Nanobody substitutions against the Veg protein

Target, the Veg protein from Bacillota (possibly a single domain of it): MAGKEVLATIREDLEARVGQKVRLRANRGRKKILEKTGILEKTYPNIFVIRLEESRSPERRISFSYTDVLTNTVELTIEGENGIKRLGTRG

Starting nanobody, numbered sequentially along the chain: QVQLVESGGRLVQTGGSLRLSCAASGDTFSIAAVGWFRQAPGKEREFVAAIQIRGGFTYYADSVAGRFTISRDNAKNTVALQMNSLKPEDTAIYYCAAMTGEDPEELFKYWGQGTQVTVSS

In silico complex, binder last:
């Protein structure tokens, strides 16, 4: 299936970053923009899970597909030692 | 609705370089990502590289990482694949393909006709 390898590449990039703090910006349709920070908790074959940083209730988890990353439906940024890096990018 | 045309494939020597181009027309605003794929004789088509059109993020197969560079040329509505340090195993028909995100079951829906790259020893 065309495109499966590109999703695997995205998954591998995310697997290397499990446990790290991320900022996400996602358009979930119908003008629903989600901007949150959290921890990249785990990757699965088709989706990954972010544990959201919340102060009052049990921390929520949200999932996205790797296709969501490829289409820029979700933007993930790792807060790194030399500034902010976007997942799946070079330079 | 989206048409893609590859160009630039030819015969080159091992160690050489080659630049492929993928020209998009039609509903180009709807394109979310463009990828390059290749198919060698007797083998299945494989992913080579992809680029997000809006975000500019790039992704590469392990076999080409460090040798190939995918890029956008906004002035020409094209996506290019710069191929350096070519090897005989890079010999294949190279296809560009576009993703619009409208089909959840088929990631890359629109395909070019392919361009032949042959790397001789």
């Amino acid at each position: 299936m065309a495109g499966k390898e590109v999703l695997a590449t995205i998954r591998e990039d995310l697997e290397a970053r499990v446990g790290q703090k991320v900022r996400l910006r996602a358009n979930r349709g119908r003008k629903k923009i989600l901007e949150k920070t959290g921890i990249l908790e785990k990757t699965y074959p088709n989706i990954f899970v972010i544990r959201l940083e919340e102060s009052r209730s049990p921390e929520r988890r949200i999932s996205f597909s790797y296709t969501d990353v490829l289409t820029n439906t979700v933007e993930l940024t790792i807060e790194g030692e030399n500034g902010i890096k976007r997942l799946g990018t070079r330079g | 609705q989206v048409q893609l045309v590859e160009s630039g494939g030819r015969l080159v020597q091992t160690g050489g370089s080659l630049r492929l181009s993928c020209a998009a027309s039609g509903d180009t605003f709807s394109i979310a990502a463009v990828g390059w794929f290749r198919q060698a004789p007797g083998k299945e088509r494989e992913f080579v590289a992809a680029i997000q059109i809006r975000g500019g993020f790039t992704y590469y197969a392990d076999s080409v990482a460090g040798r190939f560079t995918i890029s956008r040329d906004n002035a020409k509505n094209t996506v290019a694949l710069q191929m350096n340090s070519l090897k005989p195993e890079d010999t294949a028909i190279y296809y560009c393909a576009a993703m619009t995100g409208e089909d959840p079951e088929e990631l890359f829906k629109y395909w070019g006709q392919g361009t032949q790259v042959t790397v001789s020893s």

None of these binders has been made or tested; all structures and binding effects are computed predictions.

1. For binding to the target, F108→M is predicted to be neutral. In the binder's CDR3, F108 packs against target A2, G3 and L70. Methionine could plausibly cover the same nonpolar patch, but the variant has no reliable pose, so its contacts are unknown. The starting design remains the running best.

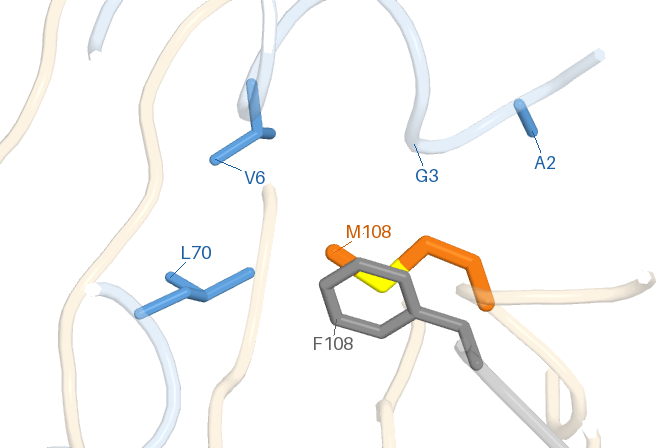
F108→M near target A2, G3, V6 and L70, with the old side chain gray, the new one orange and target residues blue. These views use one predicted model apiece and draw its polar contacts as dashes; the text follows the consensus of the predictions, so the two can differ.

2. The T58→N variant is predicted to perform on par with the running best. In CDR2, threonine only grazes target G88 and T89; asparagine does likewise and also brushes R90. Binder F37 loses its contact with target A2. Position 58 seems peripheral enough to take either small polar residue, and T58 stays.

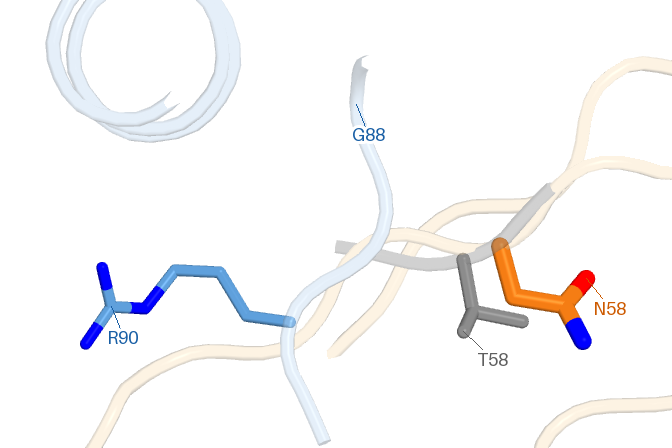
T58→N beside target G88 and R90.

3. With Q52→K/F57→Y in place, predicted binding is weaker than for the running best. Both positions are in CDR2. Q52 hydrogen-bonds to the backbone of target V69 and rests against L70 and N72, while F57 lies on target R86 and T89. A lysine might be repelled by R86, but the variant cannot be placed with confidence and the pair's effects cannot be separated here. Neither is kept.

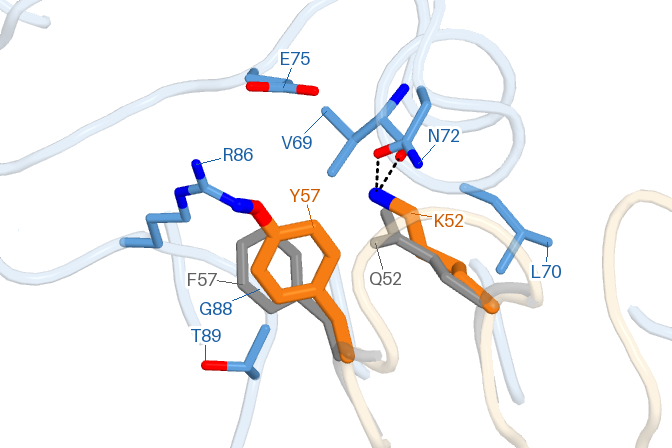
Q52→K/F57→Y among target V69, L70, N72, E75, R86, G88 and T89.

4. Of the running best and the Y59→N variant, the better predicted binder is the running best. The CDR2 tyrosine spans target V6, I10, L70 and G88, a largely nonpolar surface. The variant's pose is uncertain, but a short polar amide probably covers that surface poorly. Y59 stays.

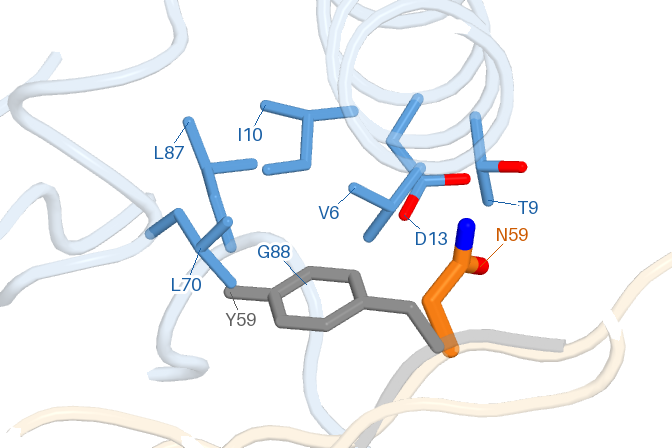
Y59→N, overlaid on the earlier design's pose, with target V6, T9, I10, D13, L70, L87 and G88.

5. The A32→L/Y59→I variant's modelled grip on the target is tighter than before. In CDR1, leucine touches target T71, as alanine did. I59 gives up the tyrosine's contacts with target V6, L70 and G88 and sits on the helix at T9 and I10. Binder F57 now reaches target I10 and V69, perhaps using room the tyrosine vacated. Neither substitution can be credited alone, and both enter the running best.

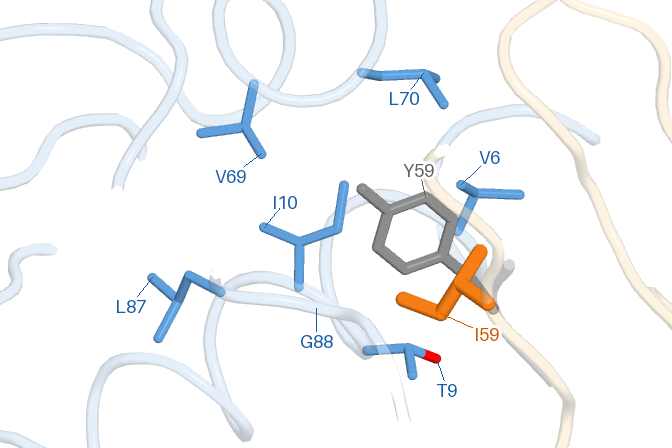
Y59→I among target V6, T9, I10, V69, L70, L87 and G88.

6. For binding, F57→H/F108→T is predicted to be strongly detrimental. In the running best, F57 covers target I10, V69, L87 and G88, and F108 covers target A2, G3 and V6. Smaller, more polar side chains probably weaken these hydrophobic patches, though no dependable pose shows which loss matters more. Both phenylalanines stay.

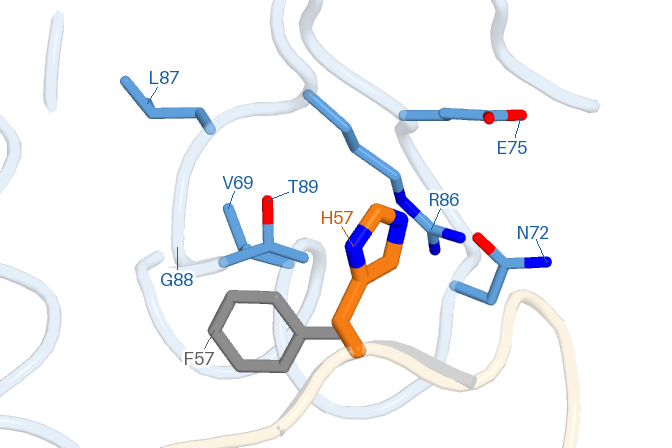
F57→H, overlaid on the earlier design's pose, with target V69, N72, E75, R86, L87, G88 and T89.

7. The Q52→N variant is predicted to perform far better than the running best. Q52 hydrogen-bonds to target R86 and the backbone of V69 and L70, and packs against L70 and N72. Asparagine keeps only the V69 bond, while binder I59 gains contact with target D13. These contacts alone do not explain so large a gain; the shorter amide may let CDR2 settle with less strain. N52 is carried forward.

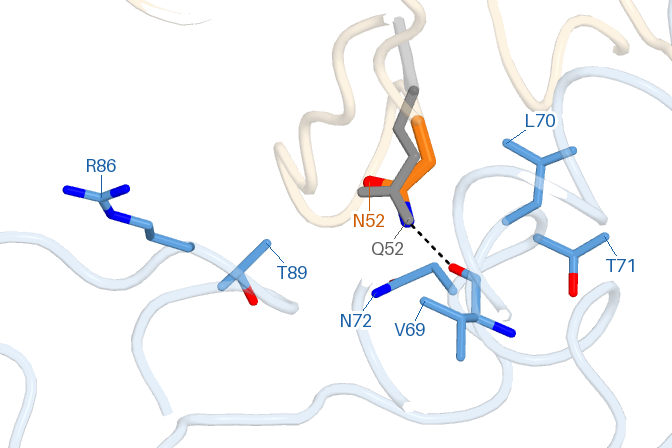
Q52→N with target V69, L70, T71, N72, R86 and T89.

8. With R54→T in place, computed binding is weaker than for the running best. The CDR2 arginine lies against target N72, which threonine scarcely reaches. Binder T58 gains hydrogen bonds to the backbone of target G88, and F57 meets target L70. However, the N52 bond to target V69 disappears, as do the contacts of I59 with target D13 and M99 with target T71. A long side chain here may steady the loop, and R54 stays.

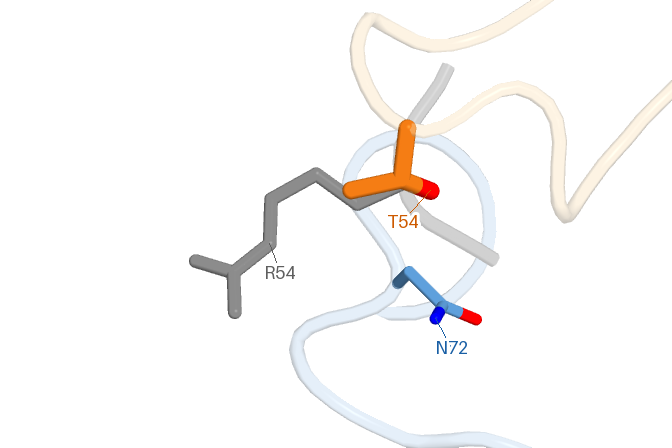
R54→T beside target N72.

9. Between the running best and the M99→F variant, the prediction favors the running best. In CDR3, M99 rests on target L70 and T71. Phenylalanine keeps both and adds T67, and binder N52 meets target N72, but F108 loses target A2. The rigid ring may be too bulky for the rest of CDR3 to seat well. It is not kept.

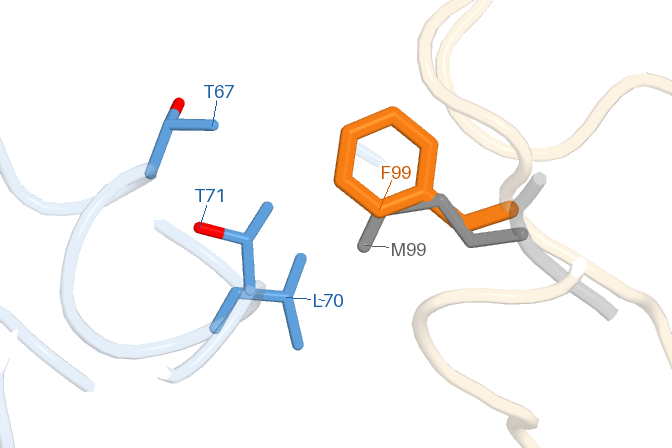
M99→F against target T67, L70 and T71.

10. The M99→V variant's predicted grip is tighter than before. Valine makes only glancing contact with target L70 and T71, where methionine packed against them. Binder N52 gains target N72, but it did so with phenylalanine too, so that cannot be the whole reason. The three residues together suggest that less bulk at 99 lets the surfaces fit better. V99 joins the running best.

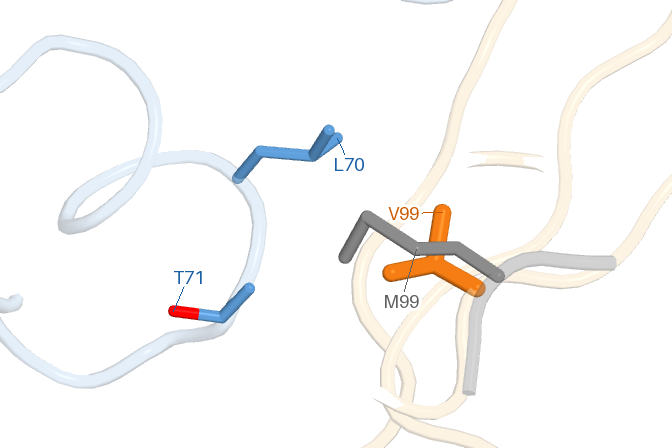
M99→V near target L70 and T71.

11. For binding, A33→V is predicted to be severely detrimental. Either CDR1 residue packs against target L70, and with valine binder L107 does too. But N52 moves its backbone hydrogen bond from target V69 to T71, R54 loses target N72, and F57 loses target I10. Two extra methyl groups in a snug spot seem enough to displace CDR2. A33 stays.

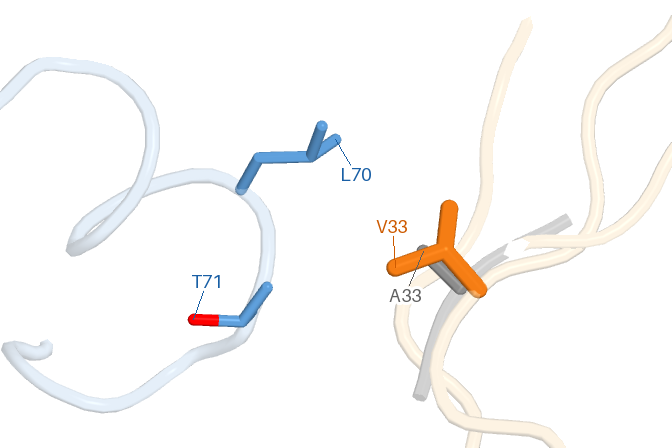
A33→V next to target L70 and T71.

12. The R54→K variant is expected to perform on par with the running best. Lysine lies against target N72 as arginine does, with no changes elsewhere. Given the threonine result, length or positive charge appears to matter more than the guanidinium group itself. R54 is retained.

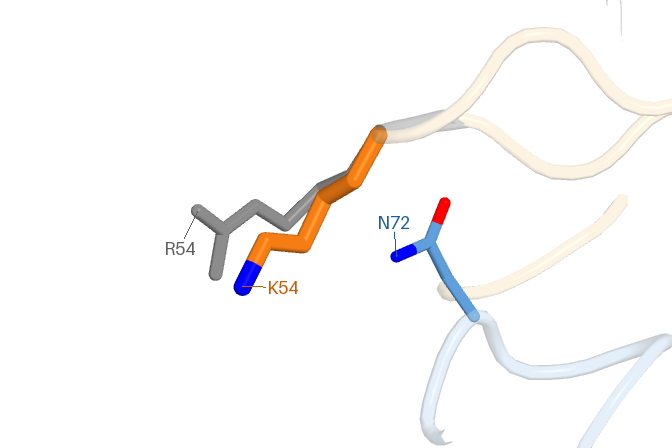
R54→K beside target N72.

13. With F57→Y in place, predicted binding is about the same as for the running best. Tyrosine keeps target I10 and V69 and hydrogen-bonds to D13, but gives up L87 and G88. Binder L107 gains target L70, while N52 loses target N72. The new bond may merely offset lost packing. Tolerance of tyrosine here casts suspicion on K52 in variant 3, although the background differs. F57 stays.

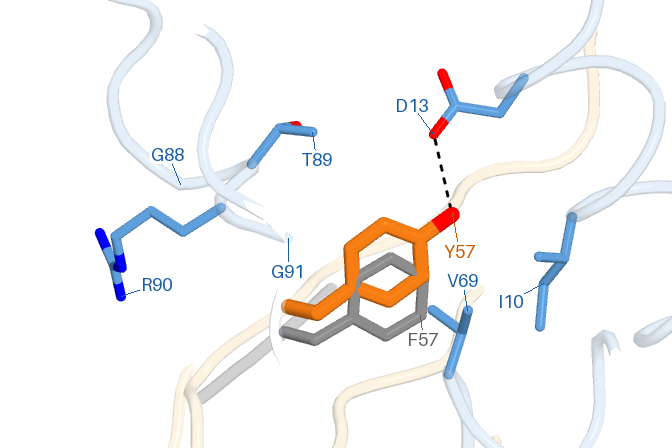
F57→Y with target I10, D13, V69, G88, T89, R90 and G91.

14. Of the running best and the F57→I variant, the better modelled binder is the running best. Isoleucine sits on target R86 and L87, leaving I10, V69 and G88. Binder I59 loses target D13, though L107 gains target L70. Hydrophobicity alone seems insufficient: reaching I10 and V69 may take a large, flat ring. F57 is kept.

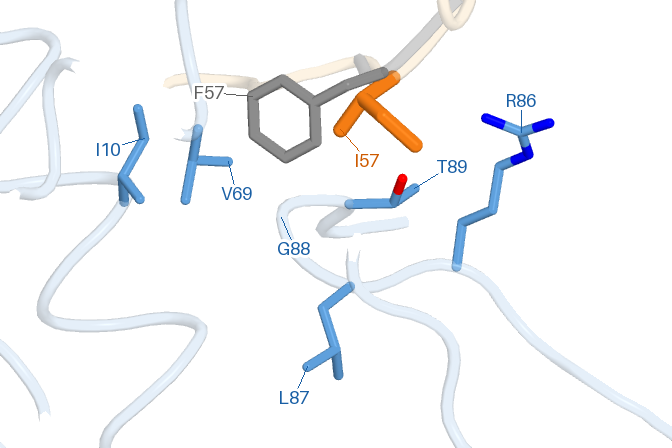
F57→I among target I10, V69, R86, L87, G88 and T89.

15. The G55→Y variant's computed grip is much looser than before. The CDR2 glycine just skims target N72 and E75. Tyrosine packs onto N72, but binder R54 loses that residue, N52 loses its bond to target V69, and F57 leaves target I10. The ring may crowd the loop, or the turn may need glycine's backbone freedom. G55 stays.

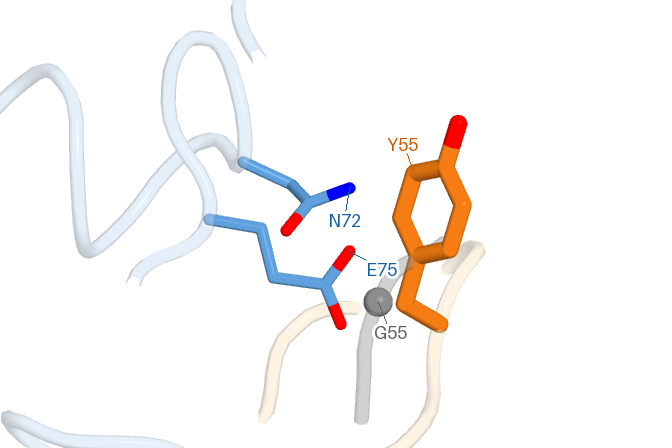
G55→Y near target N72 and E75.

16. For binding, the reversion I59→Y is predicted to be highly detrimental. Isoleucine lies along target T9, I10 and D13, whereas tyrosine touches I10, L70 and G88. Binder F57 loses target I10 and V69 and returns to R86, and L107 gains target L70. This reverses the F57 shift of variant 5 and suggests that the two rings compete for space. I59 stays.

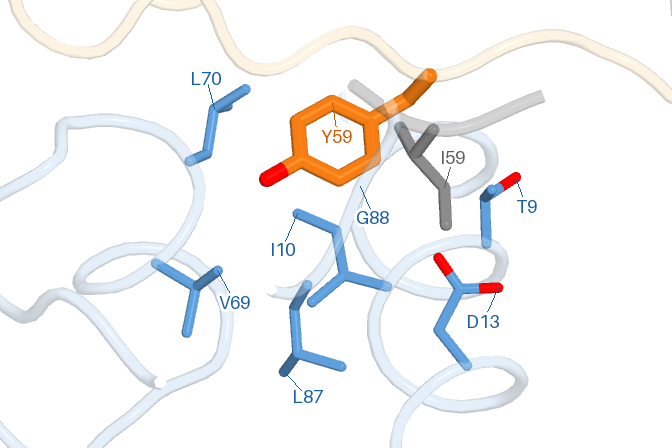
I59→Y with target T9, I10, D13, V69, L70, L87 and G88.

The best design overall is variant 10, which carries A32→L/Q52→N/Y59→I/M99→V. It has a confidently modelled interface and is predicted to bind far better than the starting nanobody.

Final sequence: QVQLVESGGRLVQTGGSLRLSCAASGDTFSILAVGWFRQAPGKEREFVAAINIRGGFTIYADSVAGRFTISRDNAKNTVALQMNSLKPEDTAIYYCAAVTGEDPEELFKYWGQGTQVTVSS

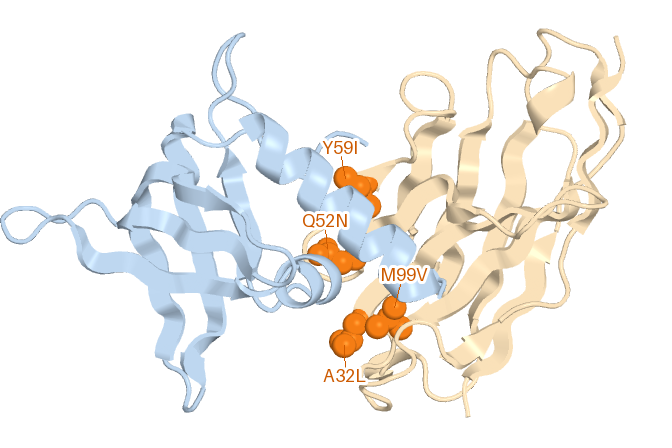
The final complex, with the target pale blue, the binder pale orange and side chains that differ from the start as orange spheres.

The predictions favor nonpolar cover for the target's N-terminal helix and its V69–T71 stretch. Binder F37, F47, L107, F108 and W111 share the helix from target A2 to T9, with F47 adding a backbone hydrogen bond to E5; of these only 108 is varied, and methionine appears tolerated. Further along, the favored pairing is a compact isoleucine at binder 59 and phenylalanine or tyrosine at 57, whose ring reaches target I10 and V69.

Around target V69–N72, the models prefer a short asparagine at binder 52 bonded to the V69 backbone, a long basic residue at 54, glycine at 55, and small side chains at 33 and 99. L32 rests on target T71, though its own contribution is never isolated.

The predictions argue against extra bulk at binder 33, 55 and 99, tyrosine or asparagine at 59, threonine at 54 and isoleucine at 57. Added contacts are a poor guide by themselves: every single substitution that breaks the bond from N52 to target V69, or takes residue 57 off target I10, is predicted to weaken binding, whatever it gains elsewhere.